The binder covered a stretch of helix and adjoining loop on a putative dehydrogenase from Alphaproteobacteria, together with a loop near the target's N-terminus. Every structure and outcome described here was computed, and none was measured.

Target sequence: MNKTGTNCLTDKDFSQSVSYAVNKTVNKDQQKGQQTLMNMFRVACLGAGYFAQFHFDAWQRAEQAELVAVGDKEVTKAEAAGVAAFGDLDEMITATQPDILDVILPPDQHADAIRTAIKRNIRTVICQKPFCRSRAEAQTITAAAADAGLQLIIHENFRFQPWYQLMKEQLQTGAVGIPYQFHFSLRPNDGRGKDAYLSRQPYFQTMPQFLVHETAIHFLDVFTFLFGRPDTVYADLQKRNPVIAGEDAGHILLGYDDGKRAIFDGNRLADHKADNHRLTMGEALLEGSAASLSLNGFGEVTQRLNGSTDSQLLLSPQKWAGFGGDCVYRLTQHILHCLAAGKRPANTAQDYLRLLALEELVYQSAETGQRLRVAL

Starting design, a 70-residue minibinder: MTHFQKVLKLRRKFAKDLAGMTPDEAQEYLDNYEIKDETEQTILWKALRRMVGSENWALINGQIYWVKKE

Backbone model:
Amino acid sequence: MNKTGTNCLTDKDFSQSVSYAVNKTVNKDQQKGQQTLMNMFRVACLGAGYFAQFHFDAWQRAEQAELVAVGDKEVTKAEAAGVAAFGDLDEMITATQPDILDVILPPDQHADAIRTAIKRNIRTVICQKPFCRSRAEAQTITAAAADAGLQLIIHENFRFQPWYQLMKEQLQTGAVGIPYQFHFSLRPNDGRGKDAYLSRQPYFQTMPQFLVHETAIHFLDVFTFLFGRPDTVYADLQKRNPVIAGEDAGHILLGYDDGKRAIFDGNRLADHKADNHRLTMGEALLEGSAASLSLNGFGEVTQRLNGSTDSQLLLSPQKWAGFGGDCVYRLTQHILHCLAAGKRPANTAQDYLRLLALEELVYQSAETGQRLRVAL
Amino acid sequence: MTHFQKVLKLRRKFAKDLAGMTPDEAQEYLDNYEIKDETEQTILWKALRRMVGSENWALINGQIYWVKKE
Repeated sequence: MNKTGTNCLTDKDFSQSVSYAVNKTVNKDQQKGQQTLMNMFRVACLGAGYFAQFHFDAWQRAEQAELVAVGDKEVTKAEAAGVAAFGDLDEMITATQPDILDVILPPDQHADAIRTAIKRNIRTVICQKPFCRSRAEAQTITAAAADAGLQLIIHENFRFQPWYQLMKEQLQTGAVGIPYQFHFSLRPNDGRGKDAYLSRQPYFQTMPQFLVHETAIHFLDVFTFLFGRPDTVYADLQKRNPVIAGEDAGHILLGYDDGKRAIFDGNRLADHKADNHRLTMGEALLEGSAASLSLNGFGEVTQRLNGSTDSQLLLSPQKWAGFGGDCVYRLTQHILHCLAAGKRPANTAQDYLRLLALEELVYQSAETGQRLRVAL
Repeated sequence: MTHFQKVLKLRRKFAKDLAGMTPDEAQEYLDNYEIKDETEQTILWKALRRMVGSENWALINGQIYWVKKE
């Protein structure tokens, strides 16, 4: 019955899976086309720890996705997400039948979550870094996912930071000329004293592989994004704070046979000029034959033409939502766009295995003092 | 207040405001709501879309329709 409304569609023009036509009858072909363009991926998150809030925010803001569930062994943490909360992964999958499982767990729980997703025929899994307990476990689970046809993506989000996206665009347009070097200085100003990390991330004090495994691997991905796969690795790693078990300072030099260099220059005790030391975590310089691009601690990117004393602003500081210039949301949008288009997303598990292999060479180079060839 | 807490607050607000509305009432709400930014627009749009699934009406390009069942 048309009670008082001015707009009415018949039931045979309506699909339960599709919102459709404004003042018109929607036929089957239009409905399929609109459903494809308006498709809502059903998302369940597993884990509700500190970083999960950035995932929840990103999923809620994504037009193509519906966050339908959050799971955590501590159900009250999952309830804070404002959607259906579960204490058990299998129960969550049964109740909500998600298209995407977003695994936001510690590394020792990644493989089991992914095995469950495989058994339950989940089509897509996004897994947090550093991806499993070891490279060997990561290789095993990546092969299992591939055999099952499960799309496994690792949540490596630094390349999606707006300043690195801008730098990639500038490289692609030839704006710097022939690229020579990219240098990143990590200076988060958080690694001094006996109480370093104890208030938020106490496990940082006890990691035997700290600076590189926890942080610099993000920049290995950024270097690969900007300059491609390196040919050589040299590293000099250092332990400065006596209460930190692993390395907390050091240098990584990636060499390219065409002459390019990428440099990670890290020191967790050192500072950079910033209001939020976790925004960029440091400063960067991209140099080429025509120009250079500079990144500061405010997320500002400037260009200076070679020979000029003037700089041009390419990216202004902004009030960025979320983590790292909203990079979790940007990665989320990238994944959804790729899935909707049938394209392969960046940072697949296979891609991340190559980063883990590169990381191993970093530690090997530091241990031997030798520059090593990359056989990835 | 974190950005996620703001988003959650918006989600809860729209769920409460829209609860029990007819399609005509929801259309009037949408027409009179001053959207402040892209995030608020997305959260409101999702809230309206969730009502479409439960209220036998459709939301397309900012217009709401009553779907008559036969």

The binder's first and third helices met the target between F56 and E66, while its second strand and tail ran alongside target N7 to F14. Each trial was compared with the baseline, meaning the best design up to that point.

## Trial 1: I43->Q

Modelling I43->Q suggested much poorer binding to the target. In the binder's third helix, I43 had rested against target Q60. Glutamine formed a hydrogen bond to that residue's backbone instead, but the pose shifted, and binder L8 and T42 lost contact with target A81 and R61, respectively. The new bond apparently did not repay the disturbed packing, and isoleucine stayed.

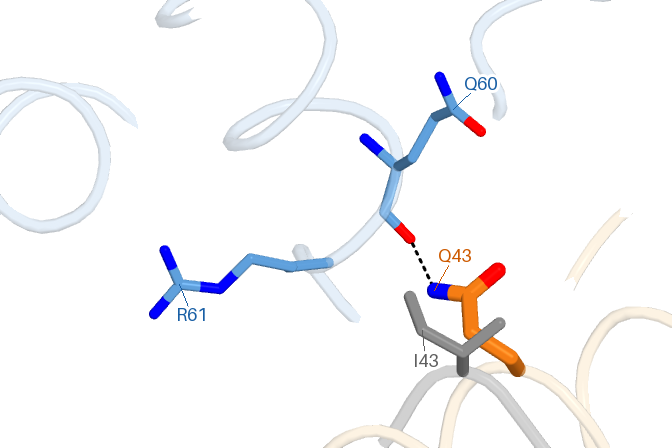
I43->Q near target Q60 and R61, with the old binder laid onto the new pose, the old side chain gray, the new one orange and target residues blue. Each close-up shows one of several predicted models, with close polar atoms joined by dashes; the text follows the consensus of the predictions, so the two can differ.

## Trial 2: R49->F

The R49->F mutation was predicted to leave affinity about the same. Arginine and phenylalanine at this third-helix position both lay against target M40, although the pose moved. Methionine can accommodate either an aromatic ring or the hydrocarbon stem of arginine, which may explain the tolerance. The baseline kept R49.

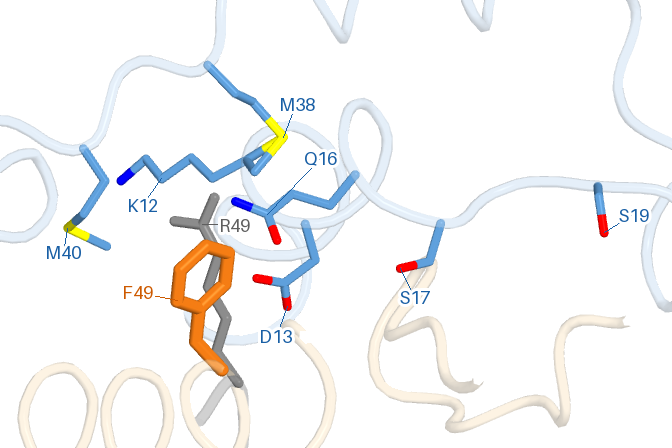
R49->F with target M38, M40 and other nearby residues.

## Trial 3: K46->F

The K46->F variant's predicted affinity sank far below the baseline. From the third helix, K46 had donated hydrogen bonds to the backbone of target W59, Q60, A62 and A65, at the end of a helix and the turn beyond it. Exposed carbonyl oxygens in such a place suit a positively charged amino group, which phenylalanine lacks. The variant could not be placed reliably on the target and was dropped.

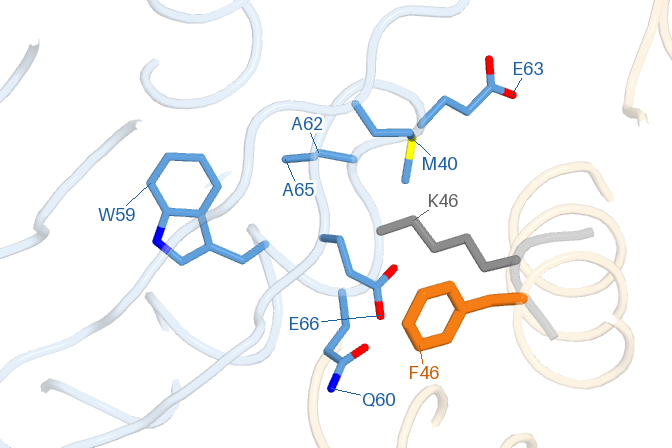
K46->F among target W59, Q60, A62 and A65, with the variant laid onto the earlier design's pose.

## Trial 4: W45->Y

With W45->Y, the binder was expected to bind more readily. The tryptophan, also in the third helix, had only grazed target M38, and tyrosine made no consistent contact. The pose shifted, however, bringing binder I60 against target V18 and binder W66 against target C8. Any benefit was therefore probably indirect. Y45 entered the baseline.

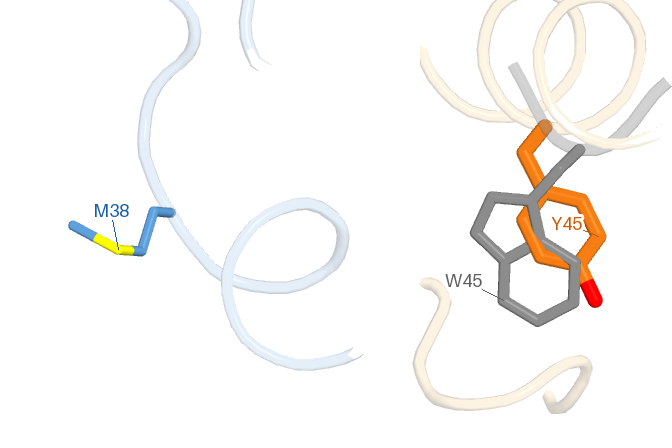
W45->Y beside target M38.

## Trial 5: F4->H

Calculations on F4->H pointed to much poorer binding. In the first helix, F4 had nestled among target Q53, F56, D57 and A81. Histidine kept a ring but made it more polar, probably a poor match for the nonpolar surfaces of F56 and A81. No dependable bound arrangement emerged, and the mutation was discarded.

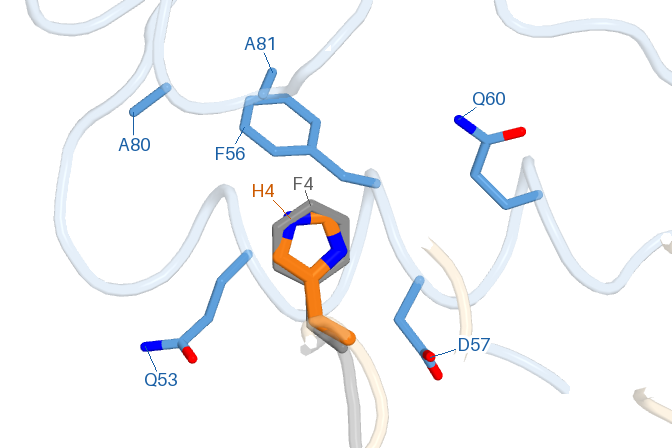
F4->H among target Q53, F56, D57 and A81.

## Trial 6: H3->R

The H3->R mutation severely compromised predicted affinity. Binder H3, in the first helix, had hydrogen-bonded to target D57 and fitted against R61 and A321. Arginine can pair with aspartate, but here its length and positive charge may have conflicted with target R61. The variant's position on the target was uncertain, and histidine remained.

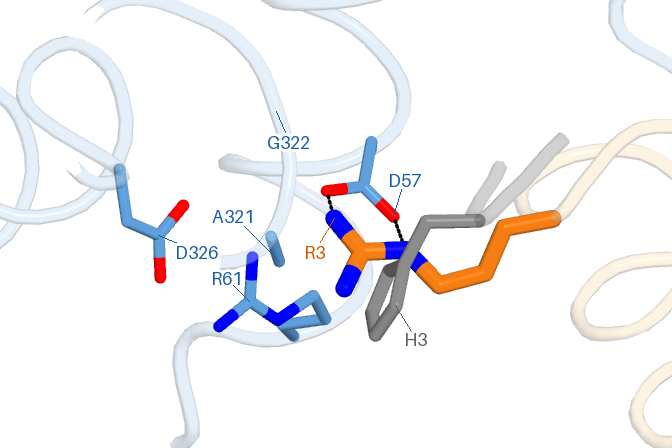
H3->R near target D57, R61 and A321.

## Trial 7: Q41->M

The Q41->M variant's computed affinity fell below the baseline. Neither side chain at this third-helix position engaged the target consistently. Elsewhere, binder A58 lost contact with target F14, but the contacts offered no clear link to the mutation. Q41 was retained.

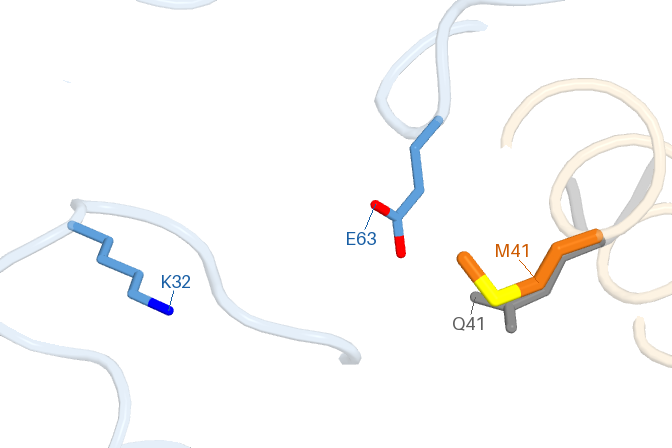
Q41->M with target K32 and E63.

## Trial 8: L8->V and K46->R

Carrying L8->V and K46->R, the binder was predicted to bind far less readily. In the first helix, L8 had reached target A81, which a shorter valine might miss. At position 46, arginine preserved the charge, but its broad, flat tip might not fit the backbone oxygens that surrounded lysine. The pair yielded no trustworthy pose, and neither mutation could be blamed alone. Both were dropped.

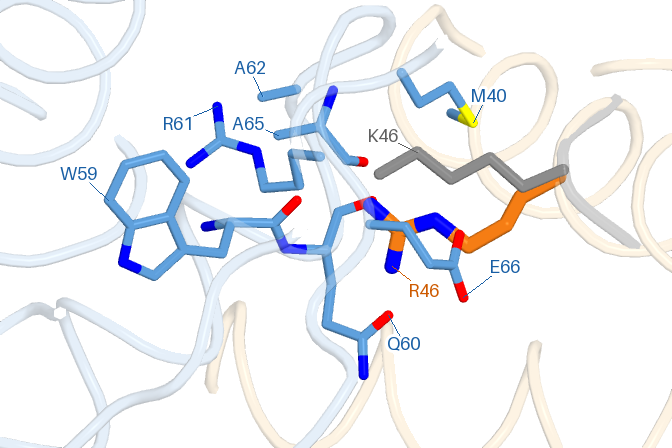
K46->R among target W59, Q60, A62 and A65, with the variant laid onto the earlier design's pose.

## Trial 9: L59->Y

Modelling L59->Y suggested essentially unchanged binding. Leucine, in the binder's first strand, had brushed target L37, and tyrosine brushed both L37 and E63. Binder K68 gained backbone hydrogen bonds with target L9 and D11, while binder I60 and Y65 lost contact with target A21 and F14, respectively. These changes may have offset one another. L59 stayed.

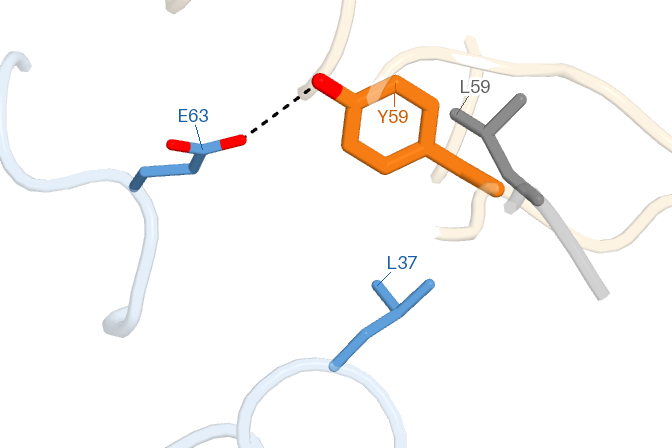
L59->Y beside target L37 and E63.

## Trial 10: F4->L and T39->D

Together, the F4->L and T39->D mutations boosted predicted affinity. Leucine preserved the contacts of F4 with target Q53, F56 and D57, gave up A81, and hydrogen-bonded to D57 through its backbone. In the third helix, T39 had simply leaned on target R61, whereas aspartate added a salt bridge.

Around them, binder L8 gained contact with target Q60 as binder R11 and I43 ceased to pack against it. The new charge pair was a plausible source of the gain, but neither mutation was tested alone. Both joined the baseline.

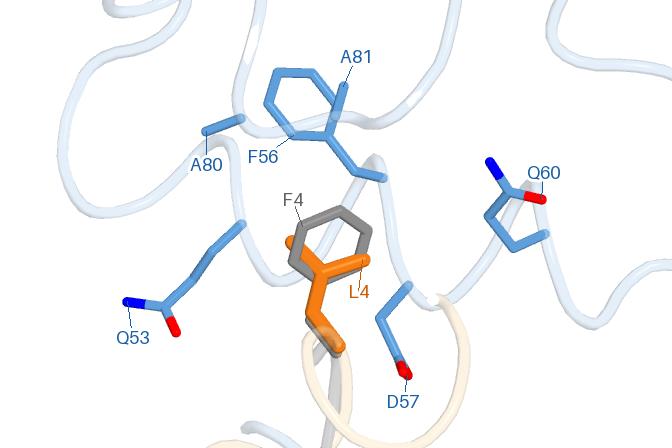
F4->L among target Q53, F56, D57 and A81.

## Trial 11: R11->Q

The R11->Q variant's modelled affinity dropped below the baseline. From the first helix, R11 had made a hydrogen bond to target Q60 and a salt bridge with E66. Neutral glutamine kept only the hydrogen bond, and binder L4 and L8 also lost interactions with the target helix. Positive charge near E66 thus seemed useful, and arginine was kept.

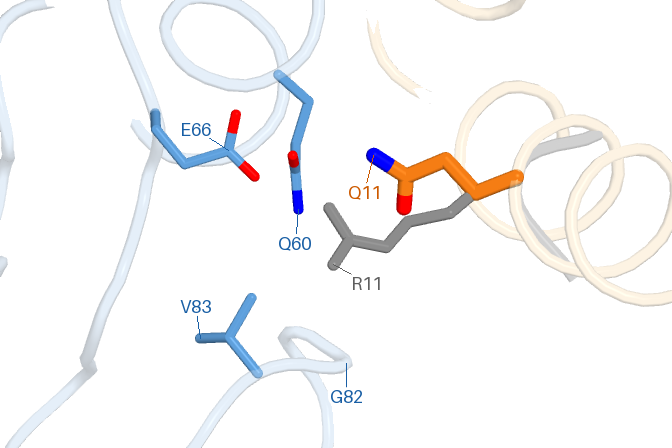
R11->Q near target Q60 and E66.

## Trial 12: M51->N

Given M51->N, the binder was expected to bind more readily. Neither residue at this third-helix position had a lasting contact with the target. The pose shifted, bringing binder L59 against target E63, while hydrogen bonds from binder L4 to target D57 and binder D24 to target T6 disappeared. These exchanges did not explain the gain. N51 was carried forward.

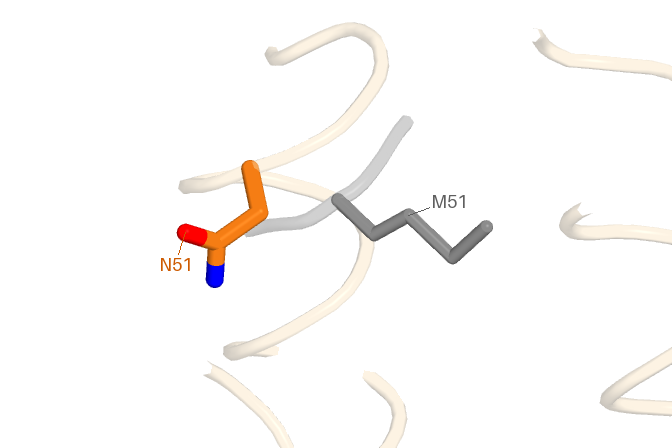
M51->N, with no target residue close enough to be drawn.

## Trial 13: Y45->Q

Calculations on Y45->Q indicated poorer binding. In this baseline, tyrosine lightly touched target M38 and E63, while glutamine reached only E63. The pose moved, and binder K46 gained contact with E63 as binder L59 lost it. Since tyrosine had outperformed both a larger ring and a flexible amide, its shape may have helped seat the binder. Y45 remained.

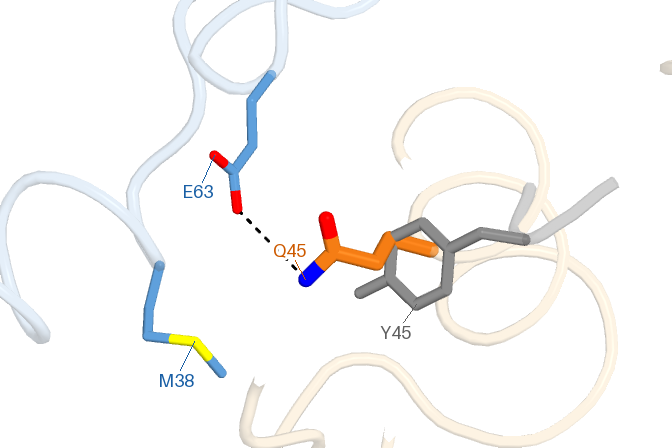
Y45->Q beside target M38 and E63.

## The resulting design

The best design came from trial 12 and carried F4->L, T39->D, W45->Y and M51->N. Its interface was modelled with confidence, and its predicted binding was far better than that of the start.

Final sequence: MTHLQKVLKLRRKFAKDLAGMTPDEAQEYLDNYEIKDEDEQTILYKALRRNVGSENWALINGQIYWVKKE

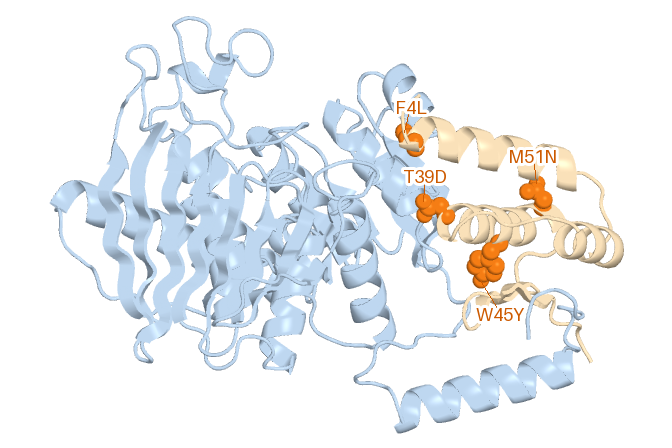
The whole final complex, with the target pale blue, the binder pale orange and the side chains that differ from the start as orange spheres.

## What the target asked of a binder

The predictions favored a close fit around the target helix bearing D57, Q60 and R61. On the binder, that meant histidine at position 3, a nonpolar side chain at 4, isoleucine at 43, and lysine at 46 to meet the target's backbone oxygens. Aspartate at 39, opposite target R61, was favored in combination with L4. Arginine was preferred at 11, although in the final model binder R50 supplied the salt bridge to target E66. Binder residues 64 to 68 held the target's N-terminal loop, partly through backbone hydrogen bonds, but were never varied.

At the margins, the predictions favored Q41, Y45 and N51 for less evident reasons, and tolerated aromatic replacements at 49 and 59. They argued most strongly against arginine at 3, histidine at 4, glutamine at 43, phenylalanine at 46, and the combination of V8 with R46.